# Shaping a minibinder against limonene-1,2-epoxide hydrolase

The starting design is a 64-residue helical minibinder that rests its first and third helices against limonene-1,2-epoxide hydrolase from Sphingomonadales.

Target sequence: MTPIETIEAFIAAWGEYDLEKIYSFMADDIEWTDIPLSTVRGIDQVRAKIAMFPGVEACGFETHHIAANGNVVLTERTDWFEMKGKRRTIRVMGTFELDEEGKIAKWRDYLDSAEFQREFGDLAGG

Starting design: GESPREQAIKVAKELLNAPKVTEPEVRAGIRKLRELAKEEKDPNDIDFIRQPADFLSFLFLGDR

Folding the sequences together gives this model.
């Protein structure tokens, strides 16, 4: 699969919220960062991060634009999540760096922190 | 007992999954997470424990 096809399939796995399929795209030593937060390192930390949050009822990454330069894939997306009975959205510019095995080794999402706080800030409160 | 990482996961899950939290509860949780990060010796786990503290501070308390 091309780098773009790999990331499109990864995005589709999020749309199904199939966690084991999502993890199957990730390198064991993956680095995953939501700017401005700290980086999660390694697949075990990725699993733990996802397990900390309230259950996702549904989600999808709506990809508006996608491009590749070698093993680096760039996306412009609107991501949405139904959590605690409310749909939340966040606009994202994302980068994915694939390793030689075609796994995602680095994933960085760049987002507006005020938008994120407005959309997700009541997760603990309901 | 529990490692600092295991304790941090428990603290974060309790706050993020609670139906309602108060500002004092969020602040106490952030303080506990930061204390756990100081106890952790593995640099990767220190960063991991700091992530939910930063997340809670950023989302619920603004730039704090």

Binder Ala12, Lys13, Leu16, Phe48 and Pro52 surround target Met52, whose backbone forms a hydrogen bond with binder Asn17. Binder Asp47 and Gln51 meet a target strand at Ser38, while binder Phe55, Phe58 and Leu59 cover a target helix at Phe116.

All structures and outcomes here are a model's predictions, plausible but untested by experiment. Each mutant makes substitutions in the running best, initially the starting design.

## Mutant 1

Isoleucine 9 changes to threonine, asparagine 44 to aspartate, aspartate 45 to asparagine and leucine 59 to methionine. Ile9 grazes target Ala48 and Met52, Asn44 touches target Arg41, and both Asn44 and Asp45 hydrogen-bond to target Gln45. Leu59 covers target Phe116, Phe120 and Gly121.

This mutant is expected to be a stronger binder and becomes the running best. Asp44 forms a salt bridge with target Arg41, Thr9 settles against target Met52, and Asn45 keeps its hydrogen bond. Met59 retains only target Phe116. The new charge pair may help, but no substitution is tested alone.

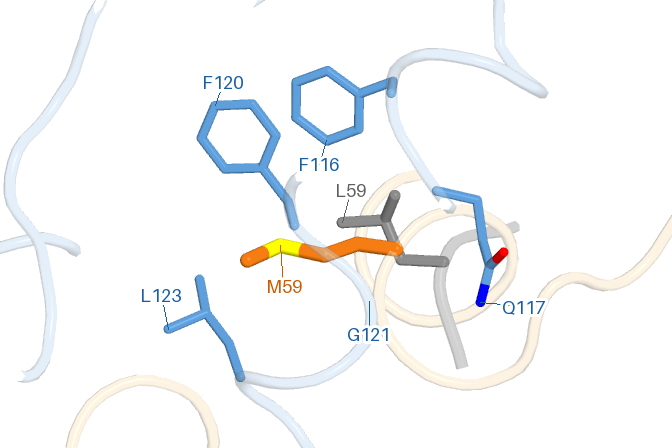
Leucine 59 to methionine near target Phe116, Phe120 and Gly121, with the old side chain gray, the new one orange and target residues blue. Throughout, dashed lines are the polar contacts of just the one model drawn; the discussion ignores those that don't recur across predictions.

## Mutant 2

The substitutions are leucine 16 to isoleucine, arginine 50 to lysine, glutamine 51 to glutamate and phenylalanine 55 to glycine. Leu16 touches target Phe53, and Arg50 brushes target Ser38. Gln51 meets target Leu37, Ser38 and Lys49, while Phe55 lies against target Leu37, Phe53 and Phe116.

The combination is predicted to be very harmful, and the model cannot place the binder reliably. Glycine removes a large nonpolar ring and tends to destabilize helices, making it one plausible cause.

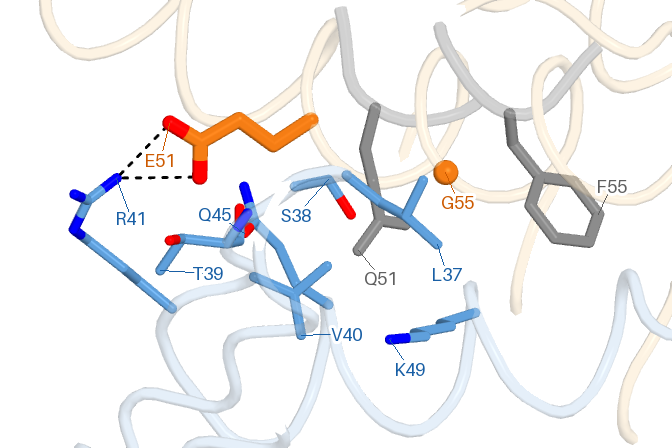
Glutamine 51 to glutamate and phenylalanine 55 to glycine, with target Leu37, Ser38 and Lys49.

## Mutant 3

Phenylalanines 48 and 55 change to tyrosine, methionine 59 to threonine and arginine 64 to tryptophan. Phe48 contacts target Gln45, Ala48 and Met52; Phe55 and Met59 share target Phe116; Arg64 just reaches target Pro36.

A weaker binder is expected. Both tyrosines keep their predecessors' partners, Thr59 adds target Phe120, and Trp64 engages target Pro36 and Ser113. However, binder Arg5 leaves target Gln45 and binder Thr9 leaves target Met52. Placing hydroxyls against nonpolar surfaces may cost more than the added contacts repay.

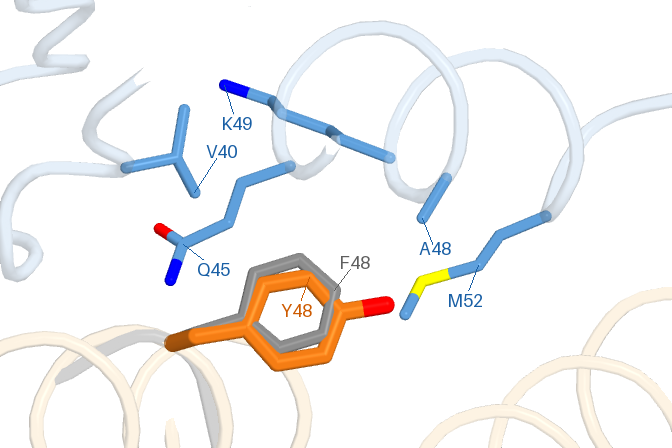
Phenylalanine 48 to tyrosine beside target Gln45, Ala48 and Met52.

## Mutant 4

This mutant takes lysine 13 to leucine, alanine 18 to tryptophan and aspartate 47 to threonine. Lys13 leans on target Pro54, Ala18 lightly touches target Lys84 from a loop, and the Asp47 backbone hydrogen-bonds to target Ser38.

Binding is predicted to be far weaker, with no dependable arrangement of the complex. Tryptophan may be too bulky for the loop position, though the other substitutions could contribute.

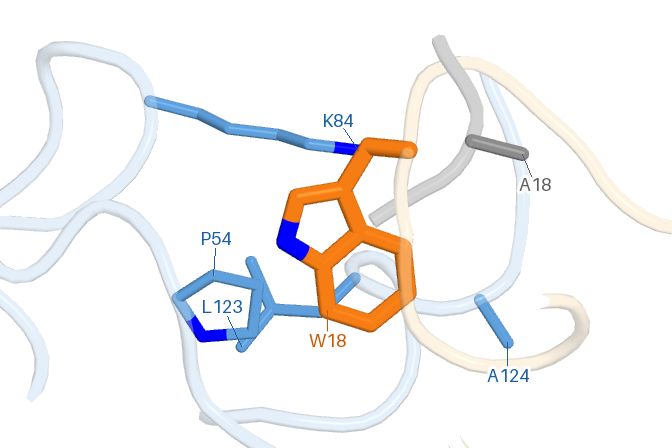
Alanine 18 to tryptophan near target Pro54, Lys84 and Ala124.

## Mutant 5

Asparagine 17 changes to methionine, and phenylalanines 48 and 55 both change to glutamate. Asn17 bonds to the target Met52 backbone and touches target Pro54. The two rings cover the target patches around Ala48 and Phe53.

The mutant is expected to be a much weaker binder, and its placement is uncertain. It removes a hydrogen-bonding amide and puts two charges against largely nonpolar surfaces, either of which could be costly.

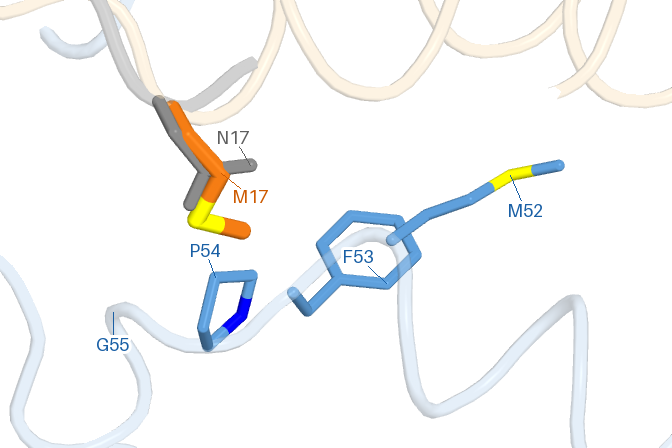
Asparagine 17 to methionine, overlaid on the running best's pose, with target Met52 and Pro54.

## Mutant 6

The sole substitution is phenylalanine 48 to histidine, where the third helix meets target Gln45, Ala48 and Met52.

It is predicted to be very harmful, leaving no convincing bound structure. Histidine is also aromatic but is smaller and more polar, which suggests that this site needs a hydrophobic ring.

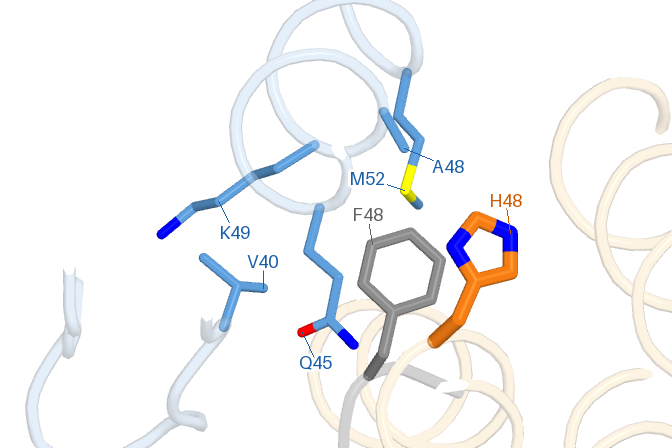
Phenylalanine 48 to histidine among target Val40, Gln45, Ala48 and Met52.

## Mutant 7

Aspartate 44 changes to lysine, leucine 56 to valine and methionine 59 to valine. Asp44 pairs with target Arg41, Leu56 has no lasting target contact, and Met59 touches target Phe116.

The set is predicted to be harmless but no improvement, so the running best stays. Lys44 still touches target Arg41, and its backbone bonds to target Gln45. Val59 reaches target Phe116 and Phe120, and binder Asp54 replaces Asp47 in bonding to target Ser38. Either the lost salt bridge matters little or the new contacts compensate.

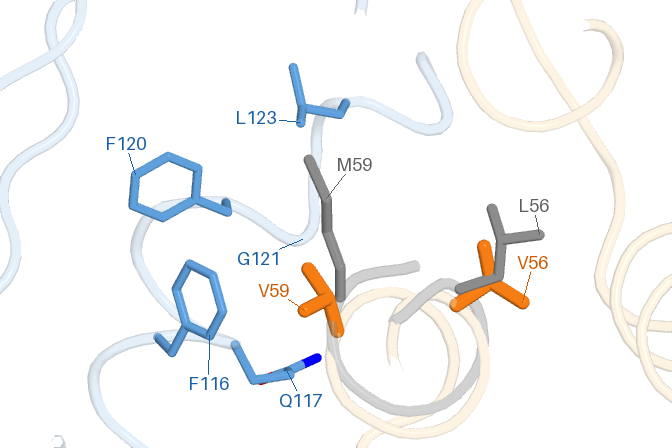
Methionine 59 to valine and leucine 56 to valine, with target Phe116 and Phe120.

## Mutant 8

Here glutamine 51 changes to lysine. The glutamine lies against target Leu37 and Lys49 and makes a backbone hydrogen bond with target Ser38.

A far weaker binder is expected, and the model finds no reliable fit. A likely reason is that the new positive charge sits unfavorably beside target Lys49.

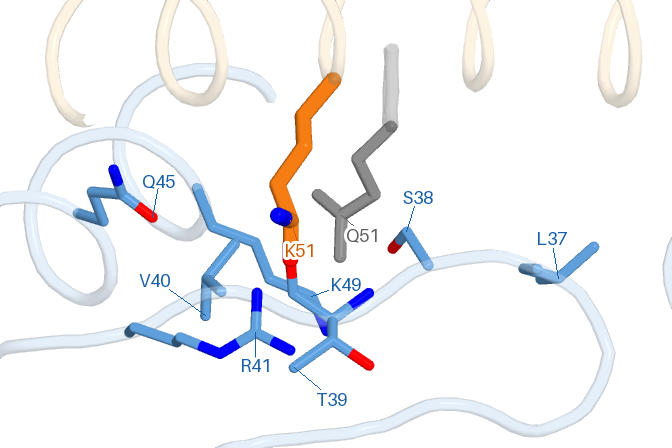
Glutamine 51 to lysine near target Leu37, Ser38 and Lys49.

## Mutant 9

Arginine 5 changes to phenylalanine, asparagine 17 to serine and methionine 59 back to leucine. Arg5 touches target Gln45, Asn17 bonds to the target Met52 backbone, and Met59 rests on target Phe116.

Together they are predicted to be very harmful, with the binder's position unresolved. Leu59 is accommodated in the starting design, so suspicion falls more on the first helix, where serine may be too short to keep the hydrogen bond.

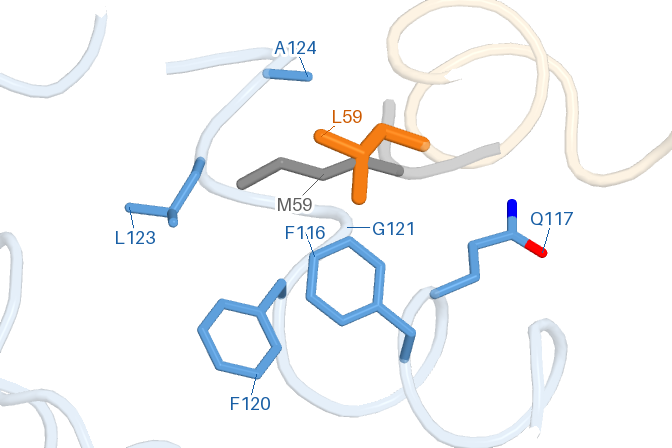
Methionine 59 to leucine beside target Phe116, Phe120 and Ala124.

## Mutant 10

The substitutions are leucine 16 to tyrosine, aspartate 47 to lysine and phenylalanine 55 to valine. Leu16 and Phe55 approach target Phe53 from different helices, and Asp47 sits against target Ser38.

Predicted binding falls sharply, and no trustworthy complex emerges. Enlarging one neighbor of target Phe53 while shrinking the other may spoil their fit, although the charge reversal cannot be excluded.

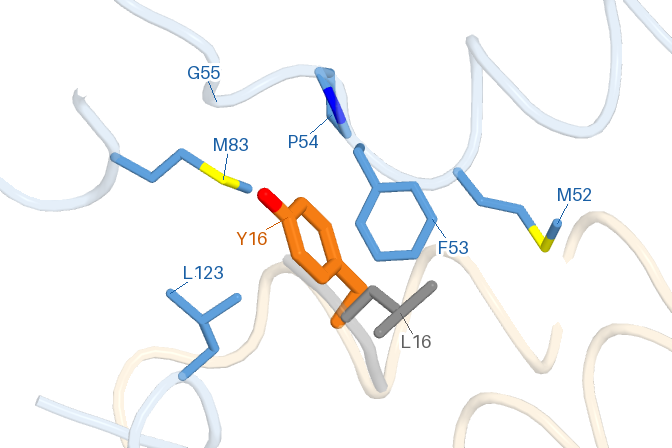
Leucine 16 to tyrosine near target Met52, Phe53 and Met83.

## Mutant 11

Phenylalanine 55 changes to tyrosine alone. The original ring contacts target Leu37, Phe53 and Phe116.

The substitution is predicted to be harmful. Tyr55 gains a hydrogen bond to target Asp34 but loses target Phe53, and binder Arg5 slips from target Gln45. The bond apparently does not repay the lost packing and the cost of taking a hydroxyl out of water.

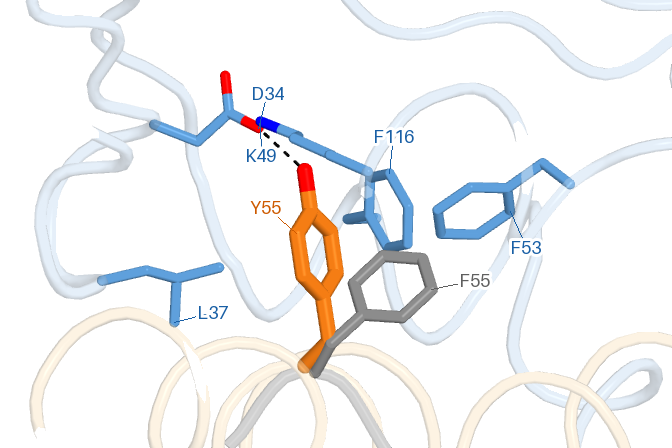
Phenylalanine 55 to tyrosine among target Asp34, Leu37, Phe53 and Phe116.

## Mutant 12

Arginine 5 to phenylalanine, asparagine 17 to serine and methionine 59 to leucine return, joined by lysine 20 to arginine. The first three original residues contact target Gln45, Met52 and Phe116, respectively; Lys20 skims target Gly126.

Like mutant 9, this is expected to be a much weaker binder, again without a settled placement. Exchanging one positive side chain for another at the rim seems to offer no rescue.

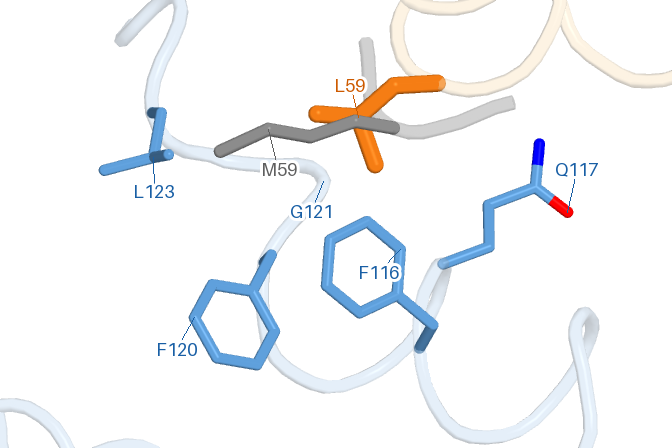
Methionine 59 to leucine with target Phe116, Phe120 and Gly121.

## Mutant 13

Alanine 12 changes to leucine in the first helix, where its methyl group presses against target Met52.

The model predicts a very harmful effect and cannot seat the binder with confidence. Both residues are nonpolar, so size is the likely problem: leucine may hold the helix away from the target.

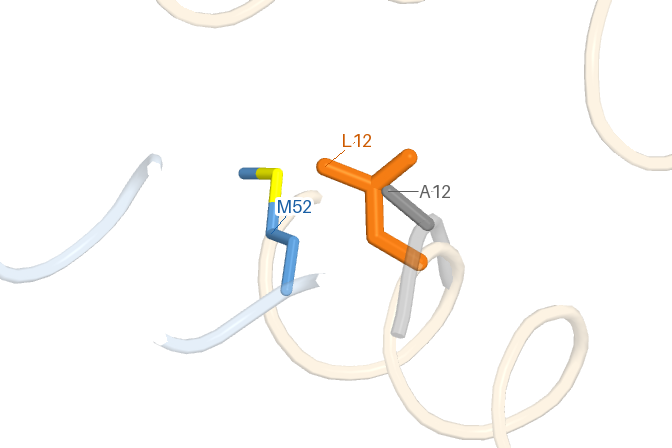
Alanine 12 to leucine, overlaid on the running best's pose, beside target Met52.

## Mutant 14

Phenylalanine 60 changes to leucine near the end of the third helix. The ring touches target Leu123 and Ala124.

This mutant is expected to be a far stronger binder and becomes the running best. Leu60 contacts target Phe116, Phe120, Gly121 and Ala124. Binder Lys13, Val26 and Gln51 also gain contacts with target Met52, Ala124 and Val40, respectively. The smaller side chain probably fits the target helix better and lets the surrounding interface close up.

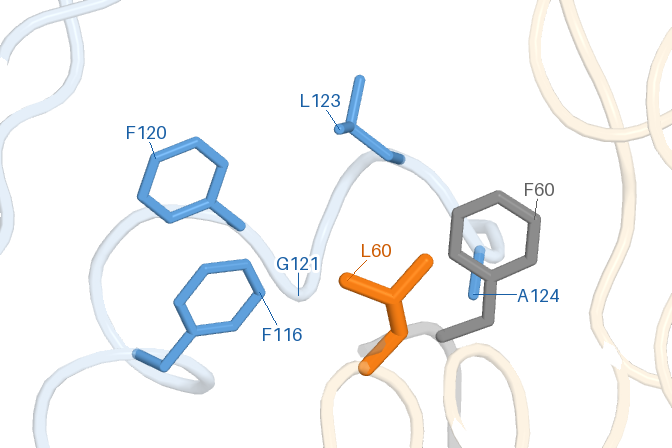
Phenylalanine 60 to leucine near target Phe116, Phe120, Leu123 and Ala124.

## Mutant 15

Asparagine 17 changes to serine on its own. In the running best, Asn17 hydrogen-bonds to the target backbone at Met52 and Gly55 and touches target Pro54.

Much weaker binding is predicted. Ser17 still touches target Pro54 but makes neither bond, and binder Leu61 loses its backbone bond to target Gln117. Serine probably lacks the amide's reach, which may also help explain mutants 9 and 12.

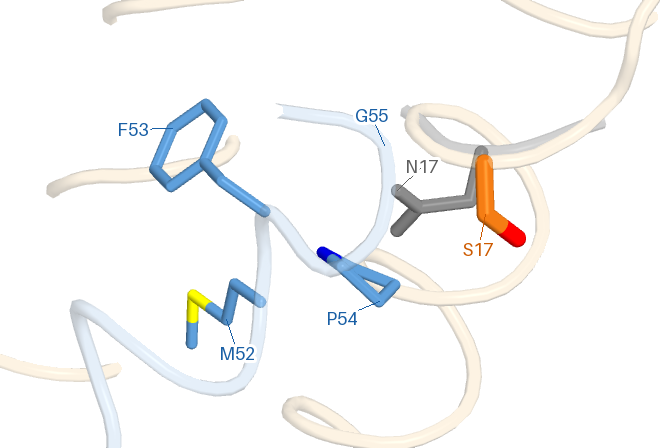
Asparagine 17 to serine beside target Met52, Pro54 and Gly55.

## Mutant 16

The single substitution is arginine 5 to phenylalanine, where the first helix touches target Gln45.

It is predicted to be harmful. Phe5 keeps that contact and adds target Ala48, but binder Asp47 and Gln51 lose contacts with the target strand at Ser38 and Val40. Accommodating the ring may draw the third helix off that strand.

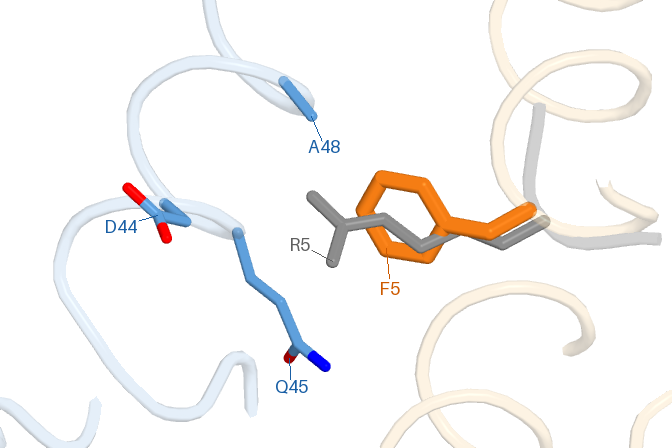
Arginine 5 to phenylalanine near target Asp44, Gln45 and Ala48.

## Mutant 17

Arginine 5 changes to lysine, lysine 13 to asparagine, leucine 16 to alanine and phenylalanine 55 to valine. Arg5 meets target Gln45, Lys13 lies across target Met52 and Pro54, and Leu16 and Phe55 share target Phe53.

A much weaker binder is expected, with no clear docking position. All four side chains shrink, and uncovering target Phe53 is a plausible part of the loss.

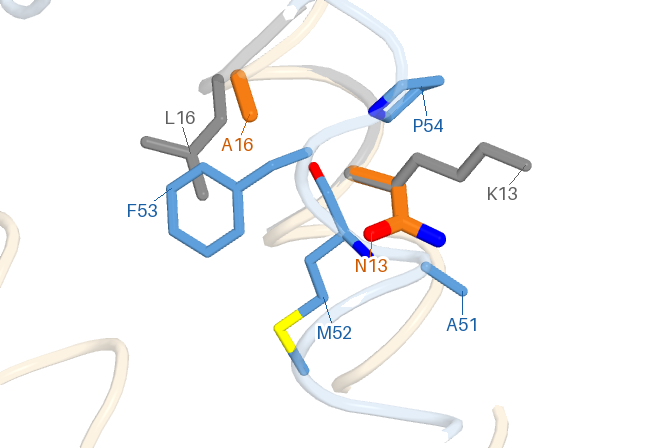
Lysine 13 to asparagine and leucine 16 to alanine, overlaid on the running best's pose, with target Met52, Phe53 and Pro54.

## Mutant 18

Arginine 5 changes to phenylalanine, proline 52 to threonine and methionine 59 to leucine. Arg5 touches target Gln45, binder Pro52 meets target Met52, and Met59 now contacts target Leu37, Ser113 and Phe116.

The combination is predicted to be helpful and becomes the running best. The binder shifts: Phe5 covers target Gln45 and Ala48, Thr52 keeps target Met52, and Leu59 spans target Phe116, Phe120 and Gly121. Binder Leu16 gains target Met52 and a backbone bond to target Lys84. Since Phe5 alone is predicted to be harmful, its companions appear to matter. Removing proline may relax the third helix, but that substitution is never isolated.

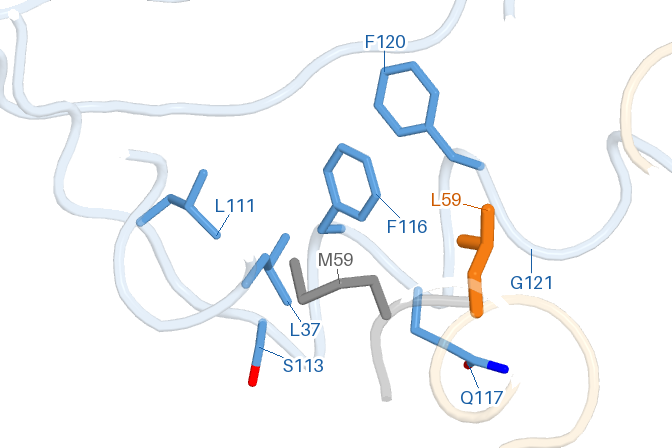
Methionine 59 to leucine among target Leu37, Ser113, Phe116 and Phe120.

## What the target wants from a binder

Mutant 18 is the overall best and carries forward Thr9, Asp44 and Asn45 from mutant 1 and Leu60 from mutant 14. Its interface is confidently modelled, and it is expected to be a far stronger binder than the starting design.

Final design: GESPFEQATKVAKELLNAPKVTEPEVRAGIRKLRELAKEEKDPDNIDFIRQTADFLSFLLLGDR

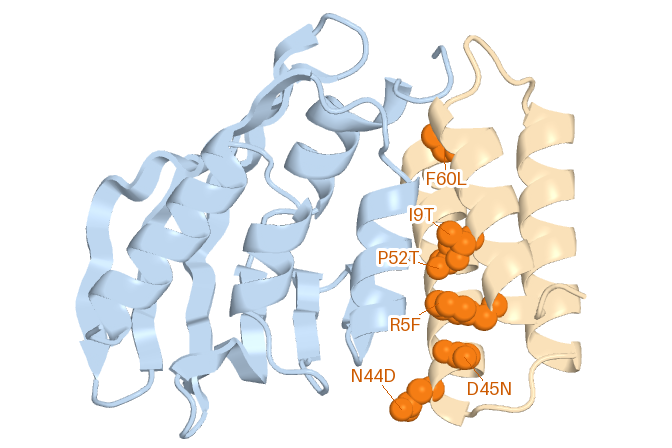
The final complex, with the target pale blue, the binder pale orange and side chains that differ from the start as orange spheres.

The predictions favor a closely fitted nonpolar face over target Met52, Phe53 and Phe116. On the binder, that means a small alanine at 12, phenylalanines at 48 and 55, leucine rather than phenylalanine at 60, and probably leucine at 16. They also favor two neutral amides that can bond to the target backbone: Asn17 at the target Met52 region and Gln51 along the target strand.

Binder positions 44 and 59 appear more tolerant, while Phe5 is favored only alongside Thr52 and Leu59. The predictions argue against extra bulk at 12, a shorter side chain at 17, a positive charge at 51, and more polar rings at 48 or 55, even when these offer a new hydrogen bond.